# Antibody Fv edits against a Bacteroidota plasmid stabilization protein

Target, a plasmid stabilization protein from Bacteroidota: MKTKIKEFIGEIENAETIDEIHNVKKLKGYSTAYRWRTGDYRLGFYKDDNGIELARFVKRNDIYKVFP

Starting Fv, numbered sequentially along each chain: VH: QVQLLESGGKLVKPGGSLRLSCAASGFTDDNEIEIWIRQAPGKGLEWISYIILSGNLRIYADSLMGRFTISRDNAKNSLYLQMNSLRTEDTAVYYCARTTPPKGDKGGDYDVIDHWGQGTLVTVSS VL: DIVMTQSPLSLPVTPGEPASISCRSSQSDYDDDDDIEREWYLQKPGQSPQLLIYLASNRFSGVPDRFSGSGSGTDFTLKISRVEAEDAGVYYCMQETHTHYTFGGGTKVEIK

Structure prediction before any mutation:
């Protein structure tokens, strides 16, 4: 999992906007909350100019029960 | 020689706040992951948090999320742990640690916790 | 939350005899993900922990070949084929489950 997360960080750092990144969705009603999809898993995270905070890691369909 | 040196541990009252520091020196590799782990007196190890330096990605143990904040100052090569709303249960030796991919690893990039500091004692008591 | 259960809690050993330490994760049948990683650490008296075994069975650099790790599913084991005096300390298993680290409660190995 950390290898996939490191690759994902590289994509974020190389993109002009987070909207360019495959499998990422900004959550409506939140300024910094996003969901990243990888395989059967969903990663809820916050991102701003200072970095990324990984808040939740769950199997699909459960992410919106616990995140944000 | 490589060294991790924690500092900032002291006696604080419940409800108080404390910031721990970890200074890294002598490392020649670009290590990507820095970690806080604690050990209550006479108890086992408990992971607190880590930061992936690329992307400044922070991850916390579920029970500590919201009370503790990990951060890094790249210019000072230093890792920090901000602890708020301290409880007596937070009394522990706090270790900082780093990871390195093992030499000869064939299973792709993963990191093992191979460098530990000496620890700094935090006591939370009335 | 994952619980790591080590047994025994205390293990007195005569020098030259074998030792075996078991660890069980509460995360059974839960995960077929290749991202689960299992490690063993030793904390000698008055010292910080040190890595012994990673990926369940690989010895870290400088670890003597008397140490071996094995396991599958939720159960994994550290064996010391011939215990020496310098092996005294508390042994911790650890599991990395996706993004979280969980340590076992520890096994104190004492040299008789």
């Amino acid at each position: 999992m950390k290898t996939k997360i490191k690759e994902f960080i590289g994509e974020i750092e190389n993109a002009e906007t987070i909207d360019e990144i495959h499998n990422v969705k900004k959550l409506k009603g939140y300024s910094t909350a996003y969901r990243w999809r990888t395989g059967d898993y969903r990663l809820g995270f916050y991102k701003d100019d200072n970095g990324i905070e990984l808040a939740r890691f769950v199997k699909r369909n459960d992410i919106y029960k616990v995140f944000p | 020689q490589v060294q991790l040196l924690e500092s900032g541990g002291k006696l604080v009252k419940p409800g108080g706040s404390l910031r721990l520091s970890c200074a890294a020196s002598g490392f020649t590799d670009d290590n990507e992951i820095e970690i806080w782990i604690r050990q209550a007196p006479g108890k086992g190890l408990e992971w607190i948090s880590y930061i992936i330096l690329s992307g400044n990605l922070r991850i916390y143990a579920d029970s500590l999320m919201g009370r503790f904040t990990i951060s890094r100052d790249n210019a000072k090569n230093s890792l920090y742990l901000q602890m708020n709303s301290l409880r007596t249960e937070d009394t522990a030796v706090y270790y900082c640690a780093r990871t390195t991919p093992p030499k000869g690893d064939k299973g792709g990039d993963y990191d093992v916790i191979d460098h530990w500091g000496q620890g700094t004692l935090v006591t939370v008591s009335s | 939350d994952i619980v790591m259960t080590q047994s025994p809690l205390s293990l007195p050993v005569t020098p030259g005899e074998p030792a075996s330490i078991s660890c069980r994760s509460s995360q059974s049948d839960y995960d077929d993900d290749d991202d689960i990683e299992r490690e063993w650490y030793l904390q000698k008296p008055g010292q910080s922990p040190q890595l012994l075994i990673y990926l369940a069975s690989n010895r870290f650099s400088g670890v003597p070949d008397r140490f071996s790790g094995s396991g599958s599913g939720t159960d994994f084991t550290l064996k010391i084929s011939r215990v020496e005096a310098e092996d005294a300390g508390v042994y911790y298993c650890m599991q990395e489950t996706h993004t979280h680290y969980t340590f076992g409660g520890g096994t104190k190995v004492e040299i008789k």

All structures were modeled, and every binding effect is a prediction rather than a measurement.

## Heavy CDR2 and the light-chain loops

The first mutant had leucine in place of heavy Gly55, whose backbone hydrogen-bonded to target Glu13. The edit impaired predicted binding relative to the starting design, which remained the running best. No reliable bound structure emerged; the loop may have lacked room for leucine.

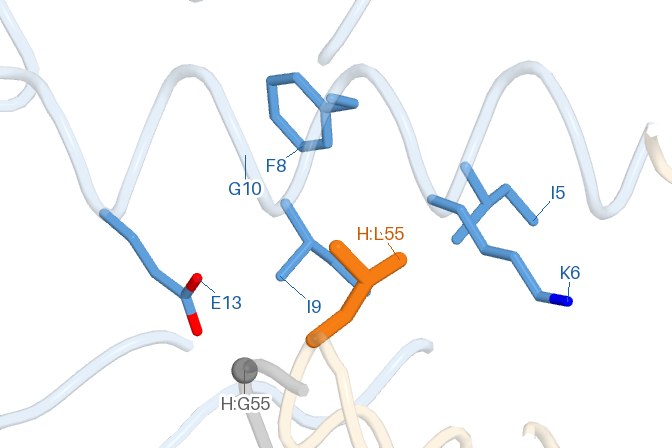
Leucine at heavy 55, overlaid on the earlier pose near target Ile9 and Glu13 (old side chains gray, new orange, target blue). Throughout, dashed lines are the polar contacts of just the one model drawn; some don't hold up in repeat predictions, and the text doesn't count them.

Next came serine in place of heavy Gly55, glutamate in place of heavy Leu57 and serine in place of light Asp33. Leu57 had rested against target Ile5, Ile9 and Ile52, while Asp33 grazed target Met1 and Tyr41. The model flagged a possible affinity loss. Placement was uncertain, but a charge would plausibly suit Leu57's hydrophobic surroundings poorly.

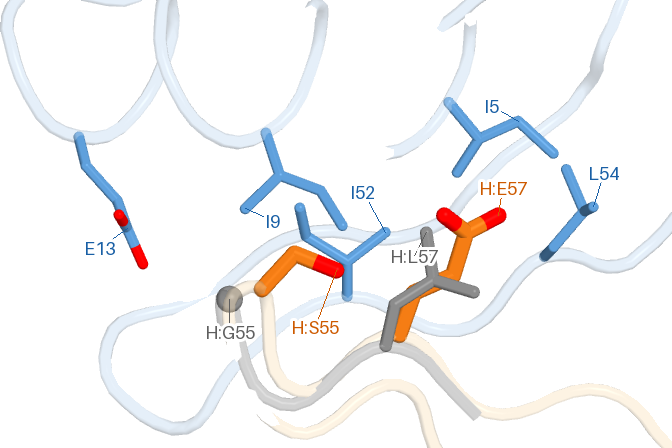
Heavy Glu57 and Ser55, overlaid on the earlier pose near target Ile5, Ile9 and Glu13.

Another mutant combined asparagine in place of heavy Leu57, valine in place of light Tyr30 and aspartate in place of light His98. Tyr30 had no lasting contact, whereas His98 lay against target Tyr41 and Phe57. Binding was expected to fall sharply. No dependable pose resulted, perhaps because small polar groups now faced both hydrophobic and aromatic patches.

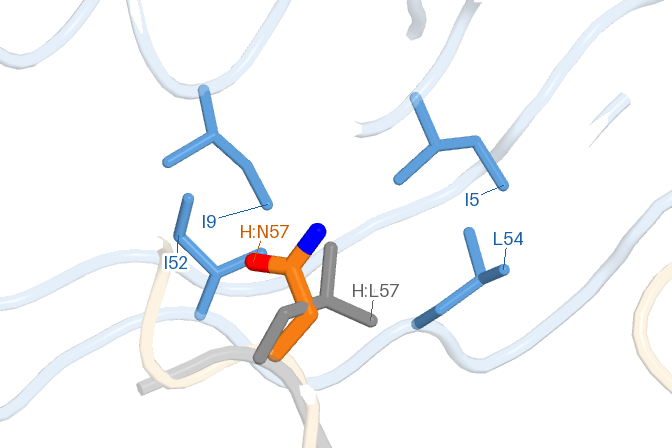
Heavy Asn57, overlaid on the earlier pose near target Ile5, Ile9 and Ile52.

Light CDR1 then received arginine in place of Tyr30, glutamine in place of Asp35 and tyrosine in place of Glu37. Only Asp35 had engaged the target steadily, lying against Met1 and hydrogen-bonding to its backbone. Predicted binding improved, and this became the running best. None of the new side chains made steady contact, but light Asp31 gained a hydrogen bond to the target Met1 backbone and light Asp32 a salt bridge with target Lys4. Reducing this acidic loop's charge may have repositioned its remaining aspartates.

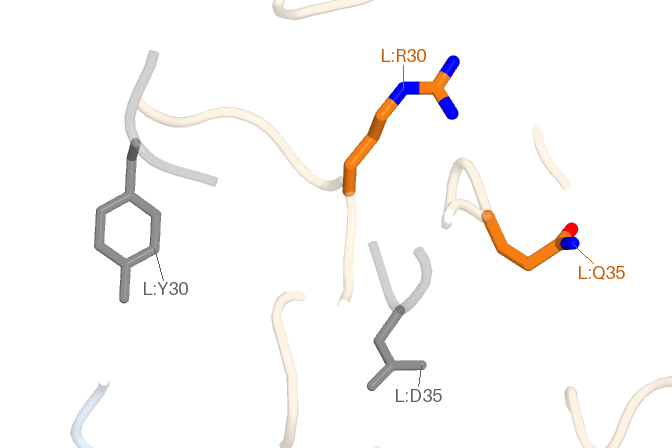
Light Gln35 and Arg30, with the old binder overlaid on the new pose and no target residue close enough to draw.

## Heavy CDR2 along the target helix and strand

Isoleucine was tried alone in place of heavy Gly55, still hydrogen-bonded to target Glu13. It was flagged for a possible large affinity loss against the running best. The complex could not be modeled reliably, suggesting that the loop, as it then stood, accommodated a branched side chain poorly.

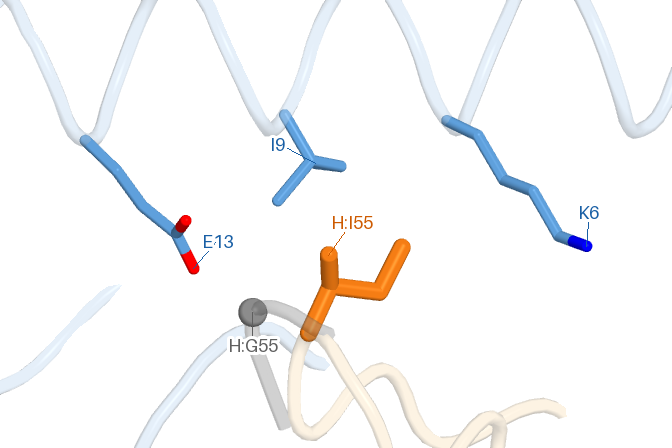
Heavy Ile55 near target Lys6, Ile9 and Glu13.

The next heavy-chain mutant had glutamate in place of Ile33, tyrosine in place of Leu57 and tyrosine in place of Asp109. Ile33 had touched target Lys2, Leu57 the isoleucine cluster, and Asp109 had hydrogen-bonded to target Thr3. The model expected binding to drop steeply. Without a trustworthy pose, crowding by Tyr57 was only one possible cause.

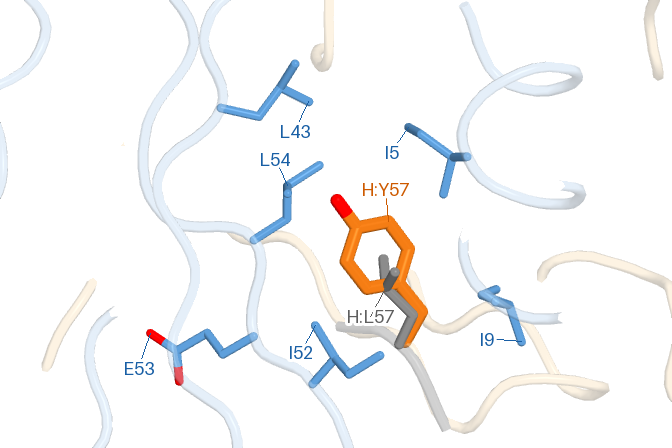
Heavy Tyr57, overlaid on the earlier pose near target Ile5, Ile9 and Ile52.

Histidine in place of heavy Tyr50 accompanied aspartate in place of heavy Arg58 and methionine in place of light Tyr101. Both tyrosines had contacted target Lys2, the light one by a hydrogen bond, and Arg58's backbone paired with target Ile52 and Leu54. Predicted binding was greatly impaired, and the pose was unresolved. Lys2 may have lost its partners, or Asp58 may have been repelled by target Asp48 and Glu53.

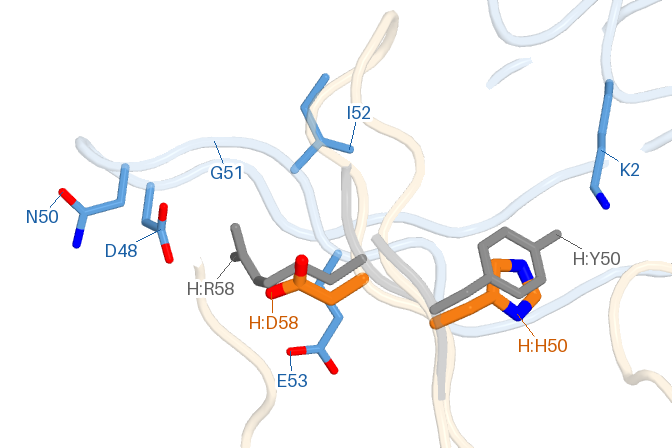
Heavy Asp58 and His50, overlaid on the earlier pose near target Lys2, Asp48 and Glu53.

Heavy CDR2 next took glutamine in place of Tyr50, arginine in place of Ser54 and asparagine in place of Gly55. Tyr50 had met target Lys2, Ser54 brushed target Ile9 and Glu13, and Gly55 bonded to that glutamate. The model flagged a possible large affinity loss. It found no convincing arrangement, so contacts offered no explanation.

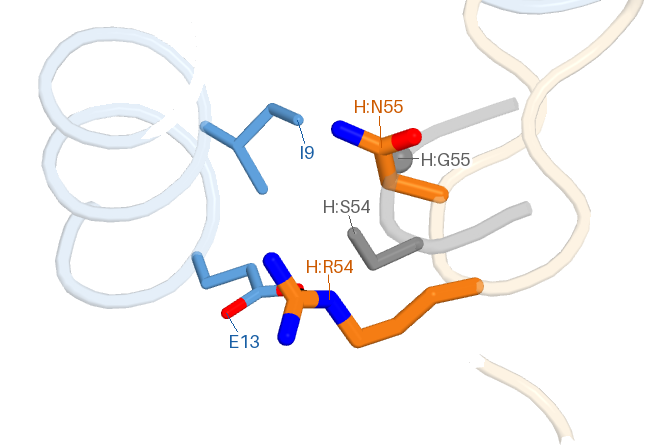
Heavy Asn55 and Arg54 near target Ile9 and Glu13.

Another heavy-chain mutant carried phenylalanine in place of Ile52, methionine in place of Leu57 and proline in place of Ile59. Ile52 had skimmed target Ile5 and Ile9, Leu57 sat against both, and Ile59 against target Leu54. Binding was expected to fall markedly, and no pose was secure. Proline, which restricts the backbone and lacks an amide hydrogen, may have disturbed the adjacent strand pairing.

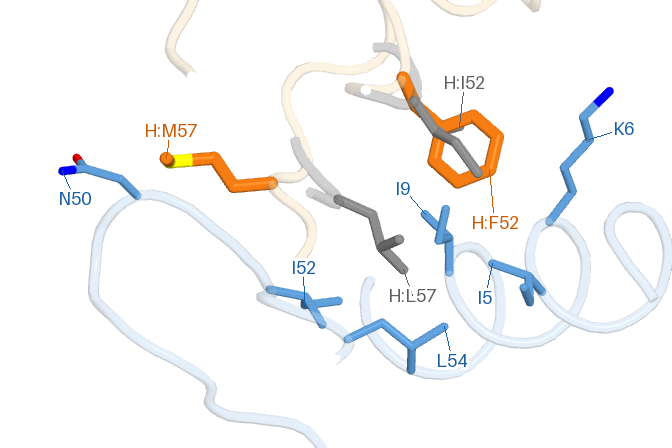
Heavy Met57 and Phe52, overlaid on the earlier pose near target Ile5, Ile9 and Leu54.

Leucine in place of heavy Gly55 returned, with leucine in place of light Thr97 and glutamine in place of light His100. Only the glycine had made steady contact, with target Glu13. The combination weakened predicted binding. Placement was again unreliable, so the light-chain edits apparently did not offset the leucine.

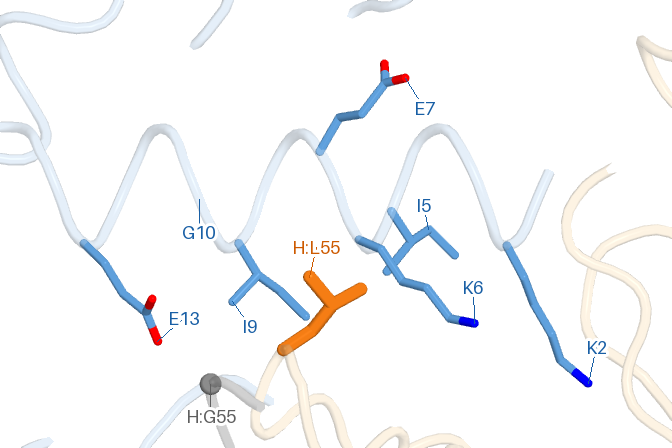
Heavy Leu55, overlaid on the earlier pose near target Lys6, Ile9 and Glu13.

Valine in place of heavy Ile52 was combined with phenylalanine in place of heavy Leu57 and asparagine in place of light Thr99. Leu57 had occupied the isoleucine cluster; Ile52 lightly touched target Ile5 and Ile9, and Thr99 target Met1, Ile5 and Leu54. This was flagged as a possible large affinity loss. No credible pose emerged, although the ring at 57 may have fitted poorly.

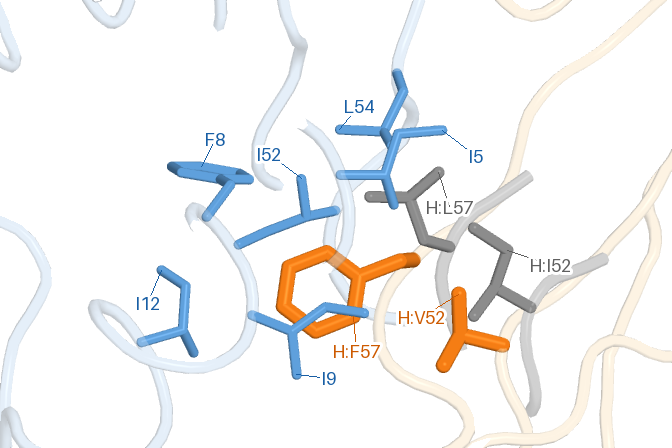
Heavy Phe57 and Val52 near target Ile5, Phe8 and Ile9.

## The surface around target Ile9

The heavy chain then received valine in place of Ile52, isoleucine in place of Gly55 and glutamine in place of Pro101. Ile52 had grazed the target helix, Gly55 bonded to target Glu13, and Pro101 had no steady partner. The model expected binding to rise, making this the running best.

The pose shifted. Val52 met target Ile9, Ile55 covered target Ile9, Ile12 and Glu13, and Gln101 brushed target Lys6. Heavy Ser54 now hydrogen-bonded to Glu13, and heavy Leu57 exchanged target Ile9 for Phe8, while heavy Glu32 lost its salt bridge to Lys6. Since Ile55 alone had fared badly, its partners probably enabled it to cover the helix, though their contributions were not separated.

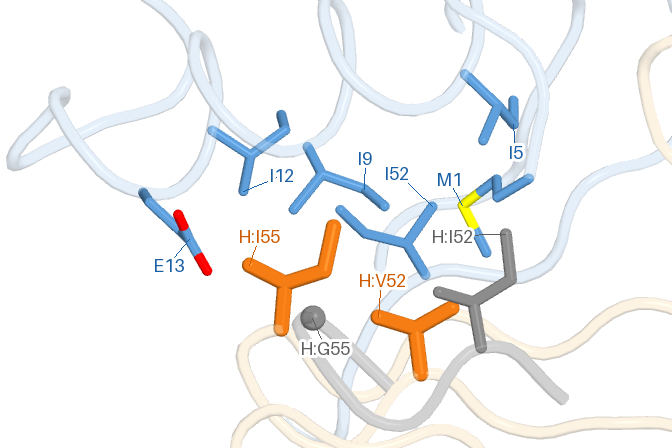
Heavy Ile55 and Val52 near target Ile9, Ile12 and Glu13.

The following mutant had phenylalanine in place of heavy Val52, asparagine in place of heavy Arg58 and proline in place of light Asp31. Val52 had touched target Ile9, and Asp31 grazed target Lys2. Arg58 had paired with the target strand and formed a salt bridge with target Asp48. Predicted binding was severely impaired. In a shifted pose, Phe52 lay against target Lys2 and Lys6, Asn58 only skimmed the strand, and Pro31 made no steady contact. Heavy Ser54 lost its bond to target Glu13. The bulky ring or the missing arginine may have displaced the loop.

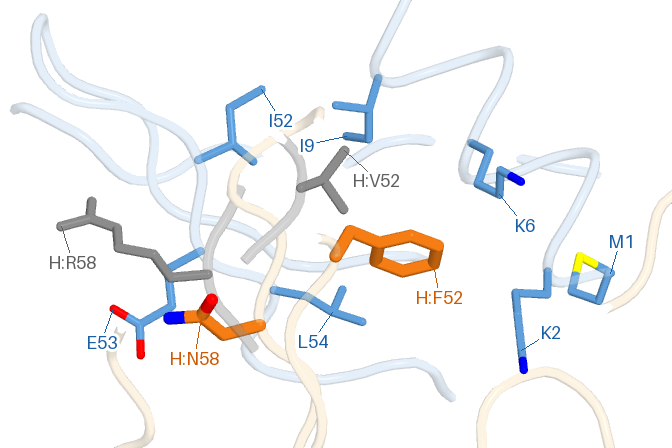
Heavy Asn58 and Phe52 near target Lys2, Lys6, Glu53 and Leu54.

Valine in place of heavy Ile55 came with serine in place of heavy Gly104 and valine in place of light Thr99. Ile55 had covered the target helix, Thr99 touched target Ile5, Leu54 and Phe57, and Gly104 had no steady contact. The model flagged a possible affinity loss. Both valines kept their predecessors' partners, and Ser104 found none. Heavy Tyr60 gained a hydrogen bond to target Glu53, but heavy Asn56 lost its backbone pairing with target Ile52, which may have mattered more.

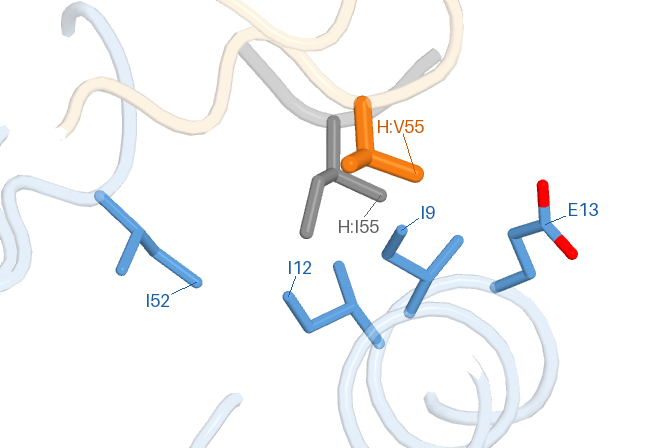
Heavy Val55 near target Ile9, Ile12 and Glu13.

Isoleucine in place of heavy Val52 was joined by arginine in place of heavy Ser54 and aspartate in place of light Tyr37. The old residues had contacted target Ile9, Glu13 and Lys2, respectively. Binding was expected to fall. Heavy Ile52 still met Ile9 and Arg54 formed a salt bridge with Glu13, but Asp37 made no steady contact and light Glu96 lost a hydrogen bond to the target Met1 backbone. The salt bridge perhaps could not offset these losses at the target's N-terminus.

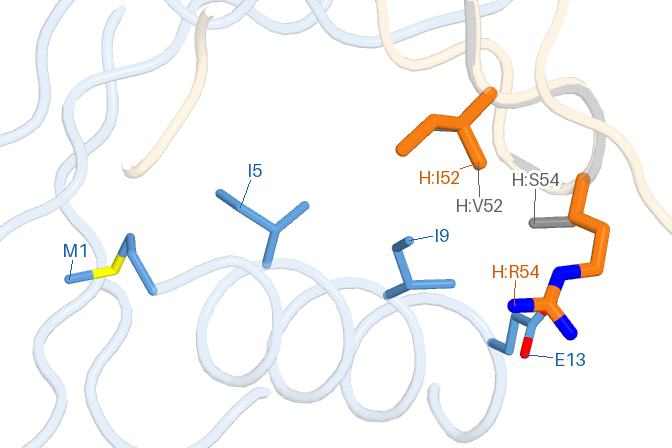
Heavy Ile52 and Arg54 near target Ile9 and Glu13.

Tyrosine was tried alone in place of heavy Ile33, which by then lay against target Met1. The edit improved predicted binding and became the running best. Tyr33 reached target Ile9, and light Tyr37 and His98 gained contact with target Thr3, although heavy Asp109 and light Glu96 lost hydrogen bonds. The ring probably extended the hydrophobic cover over the helix.

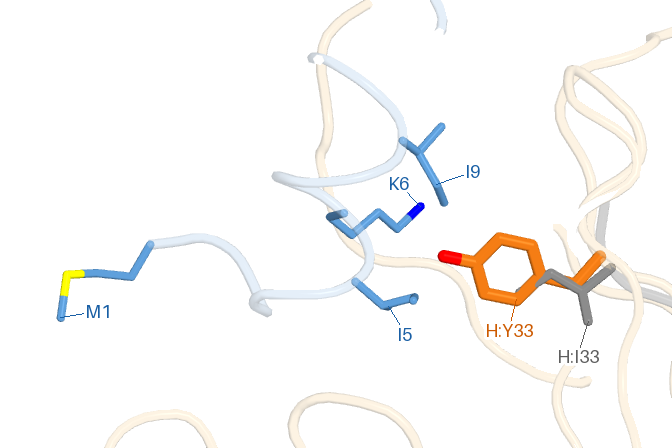
Heavy Tyr33 near target Ile5, Lys6 and Ile9.

## The interface as a whole

That mutant was the best overall, with a confidently modeled interface and predicted binding far above the start. It carried heavy Tyr33, Val52, Ile55 and Gln101, and light Arg30, Gln35 and Tyr37.

Final sequence: VH: QVQLLESGGKLVKPGGSLRLSCAASGFTDDNEYEIWIRQAPGKGLEWISYIVLSINLRIYADSLMGRFTISRDNAKNSLYLQMNSLRTEDTAVYYCARTTQPKGDKGGDYDVIDHWGQGTLVTVSS VL: DIVMTQSPLSLPVTPGEPASISCRSSQSDRDDDDQIYREWYLQKPGQSPQLLIYLASNRFSGVPDRFSGSGSGTDFTLKISRVEAEDAGVYYCMQETHTHYTFGGGTKVEIK

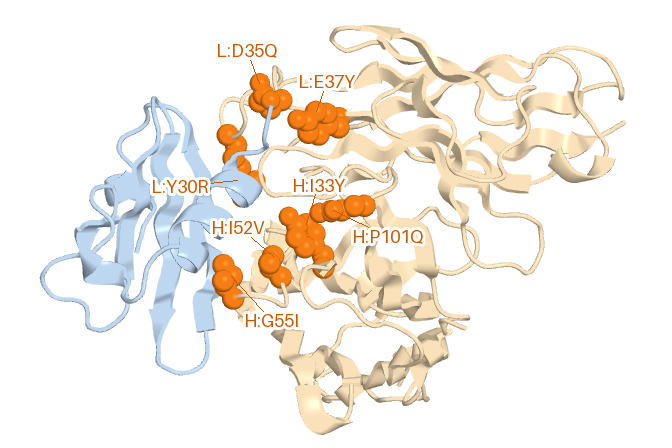
The final complex, with the target pale blue, the binder pale orange and side chains differing from the start as orange spheres.

The predictions favored hydrophobic cover on the target helix: an aromatic ring at heavy 33, valine at 52 and isoleucine at 55 around target Ile9, with heavy Leu57 against target Ile5, Phe8 and Ile52. Heavy Asn56 and Arg58 paired backbones with the target strand, and heavy Ile59 covered target Leu54. Light His98 and Thr99 met target Phe57, while light Gln35 and Tyr37 engaged the target's N-terminus. Polar support came from heavy Ser54 at target Glu13 and heavy Asp111 at target Lys6.

The predictions disfavored replacing heavy Leu57 or Arg58, phenylalanine at heavy 52 and proline beside the paired strand, although these were tried only in combinations. At heavy 55, they favored a larger side chain only when it came with Val52 and Gln101.